# Designing a minibinder against Ophiactidae hemoglobin

The target is hemoglobin from Ophiactidae: MVISADEKNLIRSSWFTVYSGDRFQVGVDVFTNFFKAYPAYVDLFPSLKGVSNPAGSTQLRGHAIRVITGINYFVDALDEDKSIVDEMLNNMARSHKPRGLTREHFAQFAPVLFDSVGVSGAARDAWTKYYNKIADGLFEKMAKL

The starting binder is: MLTVEEFLEELKERYGLSDEEVKLVAYEAYLEFKDDQKEMGYTEEDLEENPEEAWELFQEYFEENMWF

The predicted pose of the binder on its target:
């Protein structure tokens, strides 16, 4: 799956708006909305064990910082060498396999993310393409563990 | 081999995080690390009794599990 230069520019420009703002609060909002849509999925997050109000917790903010920073790293990687992206995907696979992450969990996160960050139209189509490319790589690597 | 302070400072510089943000990241990642170790049979008590080993394992865990 090839991501065109125009598609990469749509991803970068829409992401810049998110990352230049209150980006870590956006991350908290993404997960708050995710758990509203899928309350049982809190169980996929070990750091949230015993947390009665994840939305207000330091644990969720810490996780949101990691995820927003990680997404930014993938956006910066749009022009990077395949070996760099491959290493990033290896790390993701190792961290998520023990938690029982499925392809369905990962796919359900995408529309929540895109809605929460406000991506629509052609930018959303470009993000969806890149997200699916990442998912294909991630689950291929998880299967080999 | 990094001390806690050196580790946190490296994370701040690498990822452009504030003092508060890096501490939140490290804390949340450490909670994940403890849970992974418990599932492998290495309890929180084992980590407390072996602080140098625990610190080395956590640094390795973090480098391999930083994102998502």

All structures and effects described here come from computational prediction, not measurement, and real binding may differ.

## E28S, A29D and N65E

What happens when acidic groups move around the binder's second and fourth helices? Predicted binding is much weaker. Binder E28 hydrogen-bonds to the target's S47 and H63 and forms a salt bridge with R66, whereas the short serine only touches G62 and bonds to the H63 backbone. D29 takes over the R66 pairing, but E65 lands among the target's nonpolar F74, M88 and M92, probably a poor place for a charge.

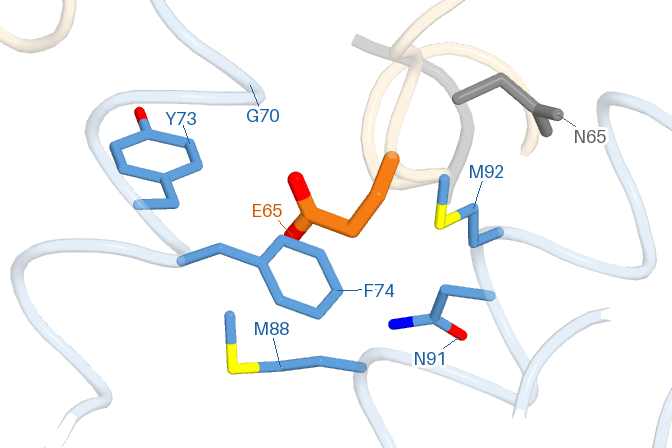
N65E near the target's F74, M88 and M92, with the old side chain gray, the new one orange and target residues blue. Each close-up shows one of several predicted models, with close polar atoms joined by dashes; the discussion ignores those that don't recur across predictions.

## E21V and F68Y

How do a valine in helix 2 and a terminal tyrosine fare? The mutant is predicted to bind worse than its parent, the starting design. V21 keeps the glutamate's contacts with the target's F24 and I65. Y68 leaves target V67 and G70 for Y73, M88 and N91, and its hydroxyl may suit this largely nonpolar pocket poorly.

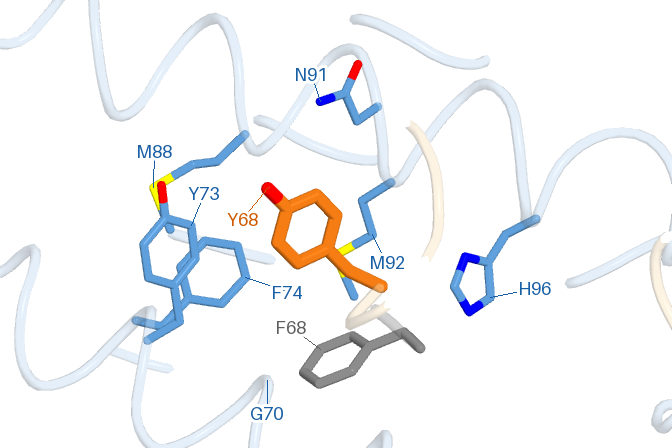
F68Y beside the target's Y73, F74, M88 and M92.

## Y42I and M66F

What comes of changing two loop residues? The pair is expected to help, and this mutant becomes the parent. Position 42 makes no lasting target contact either way. F66 keeps the methionine's backbone hydrogen bond to target R66 and adds packing against R66 and T69, the likelier source of the gain.

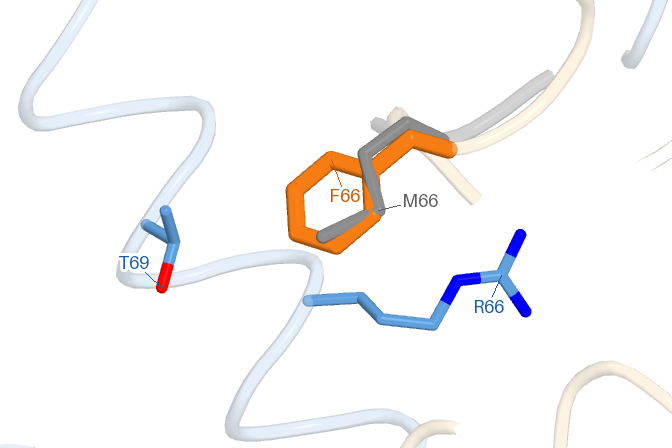
M66F with the target's R66 and T69.

## E28R and E64A

What if helix 2 gains an arginine and helix 4 an alanine? By the model, the mutant is far less likely to bind, and it has no reliable placement. E64 only grazed the target, so suspicion falls on R28, which puts a positive charge where glutamate paired with target R66.

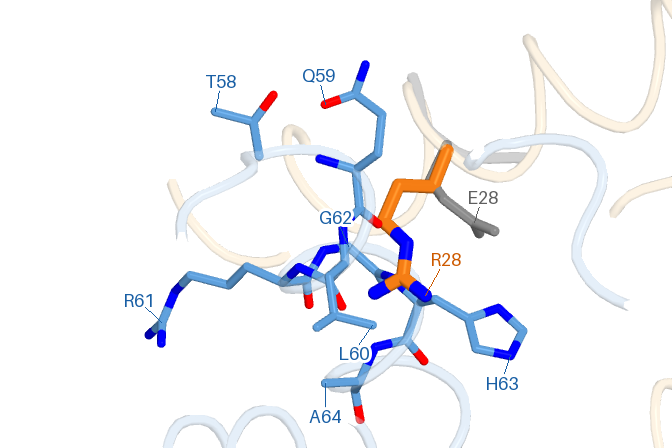
E28R laid onto the parent's pose, near the target's Q59, G62 and H63.

## E32Y and F68L

What does adding a ring to helix 2 and removing one from the tail do? Predicted binding weakens. Y32 gives up the salt bridge to target R66 for packing on P46, S47 and R99 and a hydrogen bond to H63. The smaller L68 loses target M92. Either loss could be responsible.

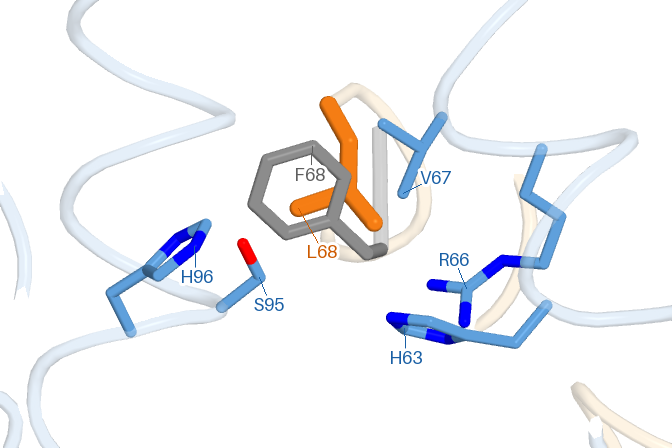
F68L near the target's R66, V67 and H96.

## Y15E and E21L

How does moving a glutamate from helix 2 to helix 1 play out? It is expected to hurt badly. Binder Y15 lay against the target's T69 and Y73, while E15 offers only a hydrogen bond to Y73. L21 still touches target F24 and I65, so lost ring packing is the more visible cost.

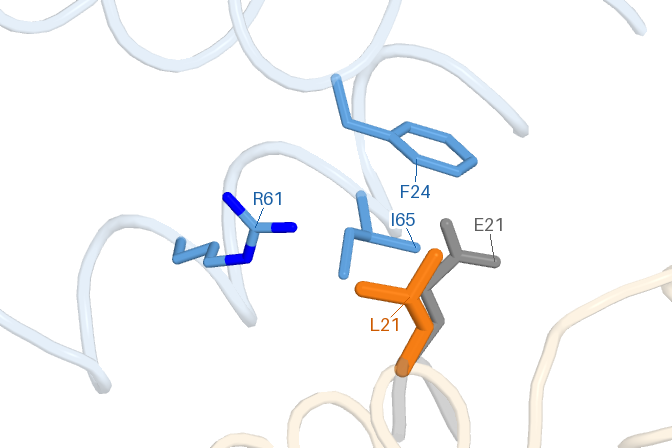
E21L beside the target's F24, R61 and I65.

## E28Y and E32Q

What follows when two glutamates in helix 2 become neutral? The mutant is predicted to bind far worse, and it shifts on the target. Y28 rests on target T58 and Q59, away from S47 and H63. Q32 hydrogen-bonds to R66, but neither residue can now balance that arginine's charge.

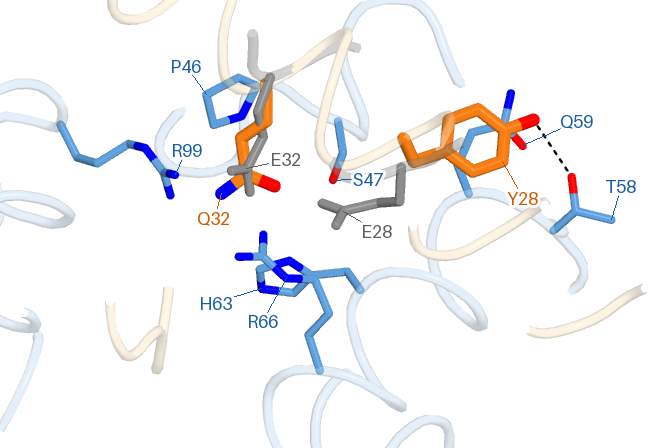
E28Y and E32Q among the target's T58, Q59, R66 and R99.

## L24A and W67P

What is the effect of smaller side chains in helix 2 and the tail? Predicted binding is stronger, and both mutations are carried forward. A24 keeps target R61 but releases T58 and I65. P67 retains the tryptophan's contacts with target G70 and Y73, adds R66 and T69, and bonds to R66 through its backbone. Proline's rigidity may help seat the tail.

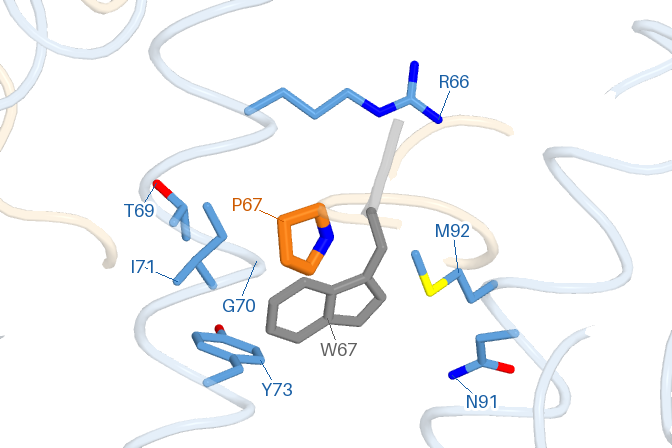
W67P with the target's R66, T69, G70 and Y73.

## A29Q, D35Y and E60K

How do two mutations in helix 2 and one in helix 4 combine? The model makes this mutant more likely to bind, so it is the new parent. Q29 reaches target R66, where alanine made no steady contact. Y35 stays on target P46 but drops the aspartate's salt bridge to K49, while binder D36 now pairs with target R99. K60 has no stable contact, and the credit cannot be divided.

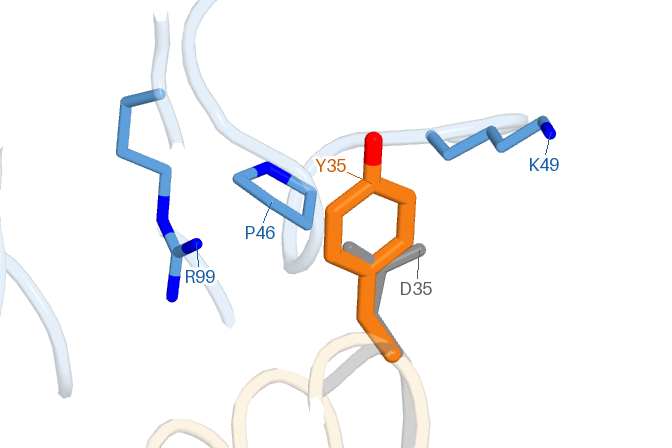
D35Y near the target's P46, K49 and R99.

## E21I, Q29W and E64S

What do two hydrophobic residues in helix 2 and a serine in helix 4 bring? Predicted binding falls sharply, with no dependable binding position. In this parent, E21 pairs with target R61, which isoleucine cannot do, and tryptophan may crowd target R66. Both explanations are guesses without a clear structure.

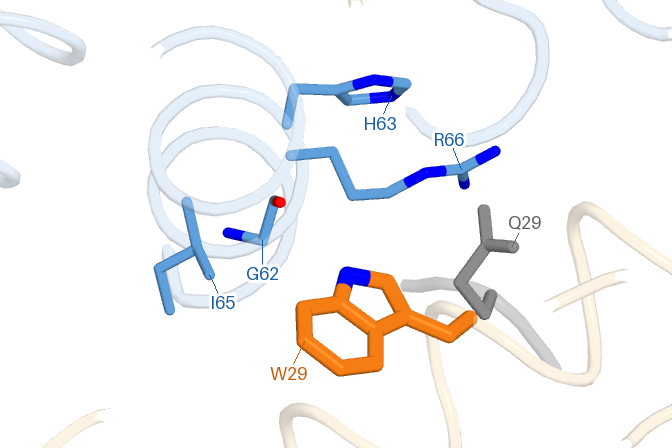
Q29W beside the target's G62, H63, I65 and R66.

## Y27E and D36A

What if helix 2 gains one acid and loses another? The mutant is predicted to bind much worse. Y27 covered the target's T58 and Q59, whereas E27 scarcely reaches T58. A36 forfeits the salt bridge to target R99, so packing and charge pairing are lost together.

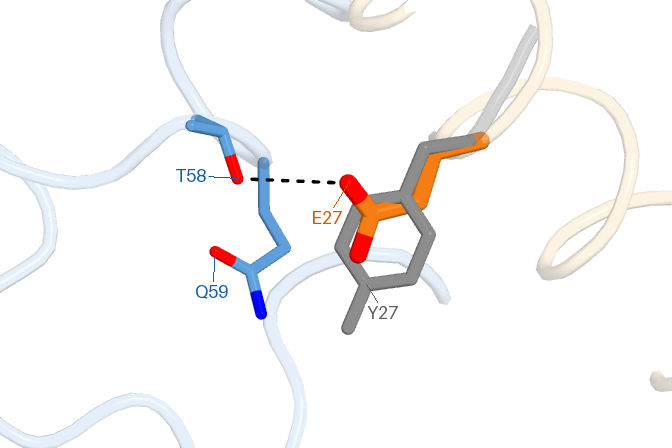
Y27E with the target's T58 and Q59.

## V25L and P67N

How does a longer side chain in helix 2 work with an asparagine in the tail? The combination is expected to hurt. L25 keeps target I65 and R66 but loses G62. N67 exchanges proline's packing along target R66, T69, G70 and Y73 for a backbone hydrogen bond to N91, which may loosen the tail.

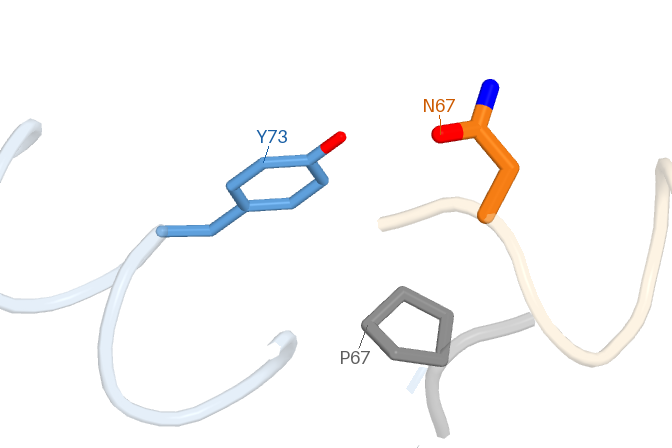
P67N near the target's Y73.

## E21I and E32K

What happens with isoleucine and lysine in place of two helix 2 glutamates? Binding becomes far less likely, by the model. I21 preserves packing on target F24 and I65 but loses the R61 salt bridge. K32 brings a positive charge close to target R66 and R99, probably turning glutamate's attraction into repulsion.

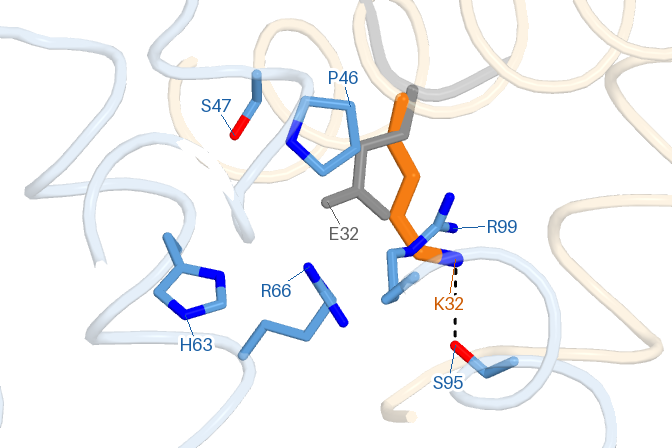
E32K near the target's R66, S95 and R99.

## Y35D and P67L

What results from restoring aspartate in helix 2 while putting leucine in the tail? Predicted binding is weaker. D35 forms salt bridges with target K49 and R99, though binder D36 loses R99. L67 touches target T69 and Y73 but not R66 or G70, suggesting that greasiness alone does not reproduce proline's fit.

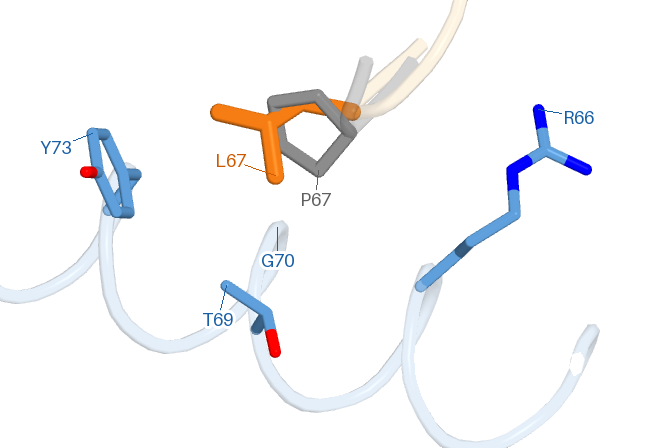
P67L with the target's R66, T69, G70 and Y73.

## E28K, F66Y and P67Q

How does a lysine in helix 2 fare alongside a more polar tail? These mutations are expected to hurt greatly. K28 loses the hydrogen bonds to target S47 and H63 and sits near the like-charged R66. In the tail, Y66 lets go of target T69, and Q67 merely brushes N91.

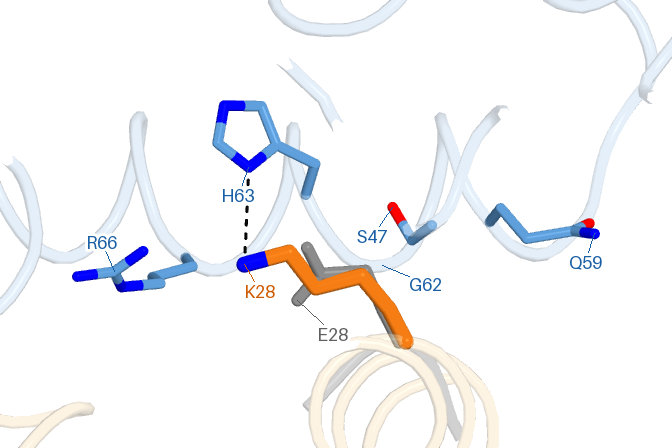
E28K among the target's S47, G62, H63 and R66.

## E28T and Y35G

What does trimming two side chains in helix 2 do? The mutant is predicted to bind far worse. T28 bonds to the backbone of target Q59, but glutamate's links to S47, H63 and R66 through hydrogen bonding and charge are gone. G35 hardly meets target P46, and glycine may also destabilize the helix.

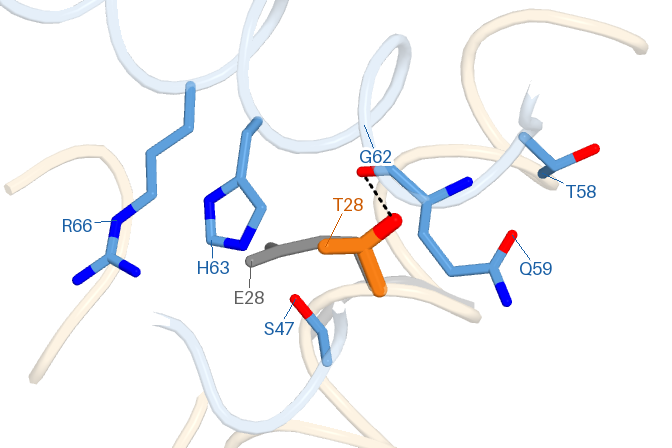
E28T near the target's Q59, G62 and H63.

## D36E and P67W

What about a longer acid in helix 2 and tryptophan back in the tail? Predicted binding is much weaker. E36 keeps its charge but misses target R99. W67 reaches target M88 while leaving R66 and T69, and binder F68 loses target F74 and its backbone bond to R66. The bulky ring may unsettle its neighbor.

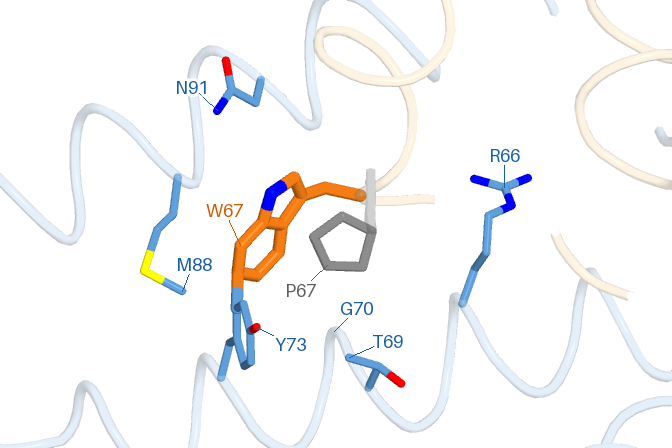
D36E's companion mutation P67W, beside the target's G70, Y73 and M88.

## E21Q and V25S

How do two neutral polar residues in helix 2 perform? By the model, the mutant is much less likely to bind. Q21 has glutamate's shape and still packs on target F24 and I65, but cannot form the R61 salt bridge. S25 retains only target I65, losing valine's contacts with G62 and R66.

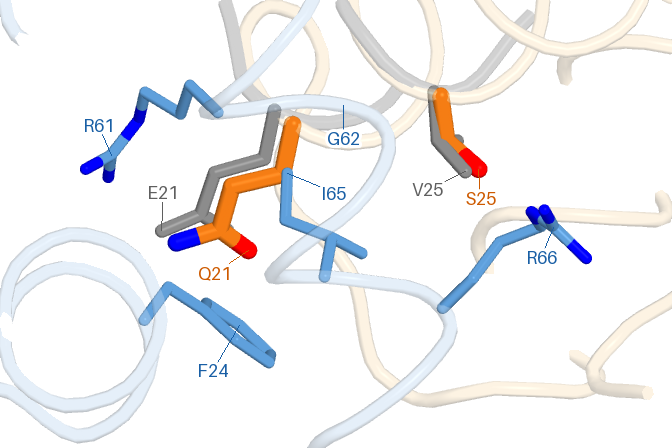
E21Q and V25S with the target's F24, R61, G62, I65 and R66.

## E28Q and E32K

What if one helix 2 glutamate becomes an amide and another a lysine? The mutant is predicted to bind much worse. Q28 keeps the hydrogen bond to target S47 but loses the one to H63 and the R66 salt bridge. K32 cannot pair with target R66 or R99, so charge again seems important here.

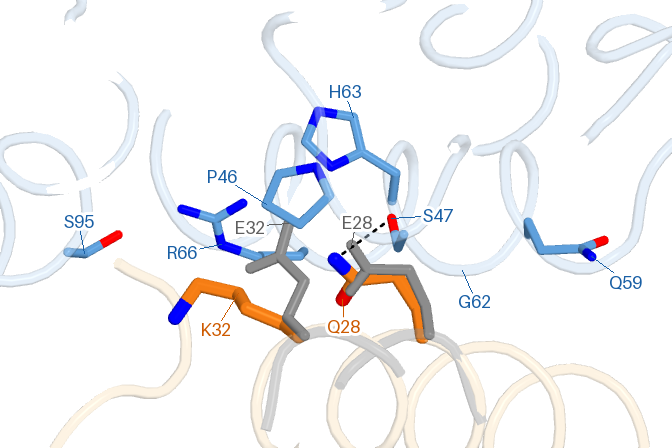
E28Q and E32K near the target's S47, H63 and R66.

## What this target wants from a binder

The best design carries L24A, A29Q, D35Y, Y42I, E60K, M66F and W67P. It is predicted to bind far better than the start, with a confidently modelled interface.

Its sequence is: MLTVEEFLEELKERYGLSDEEVKAVAYEQYLEFKYDQKEMGITEEDLEENPEEAWELFQKYFEENFPF

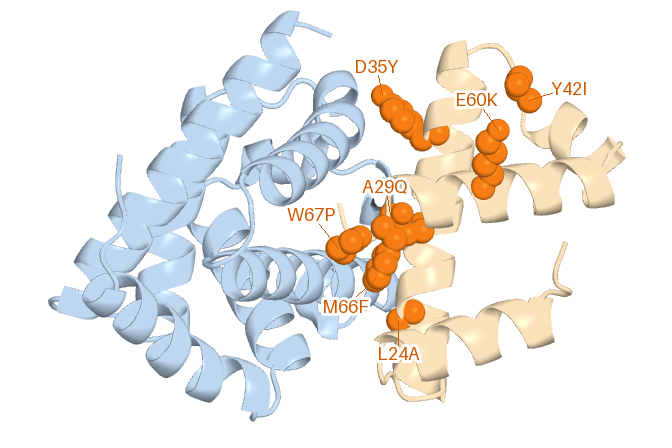
The final complex, with the target pale blue, the binder pale orange and side chains that differ from the start as orange spheres.

The predictions favor an acidic face on binder helix 2, matched to the target's arginines: E20 and E21 at R61, E28 at R66, E32 at R66 and R99, and D36 at R99. E28 also hydrogen-bonds to target S47 and H63, and every mutant replacing it is predicted to bind far worse. Around these charges, the model favors compact A24 and V25, Q29 against target R66, and the rings of Y27 on target T58 and Q59 and Y35 on P46.

In the tail, the predictions favor F66 and a rigid P67 along the target's R66 to Y73 stretch, with F68 in the nonpolar pocket of F74, M88 and M92. They disfavor positive or neutral residues at binder positions 28 and 32, loss of the acid at 21, and polar or bulkier replacements for P67. Because mutations always come in groups, these preferences are inferences, firmest where several mutants agree.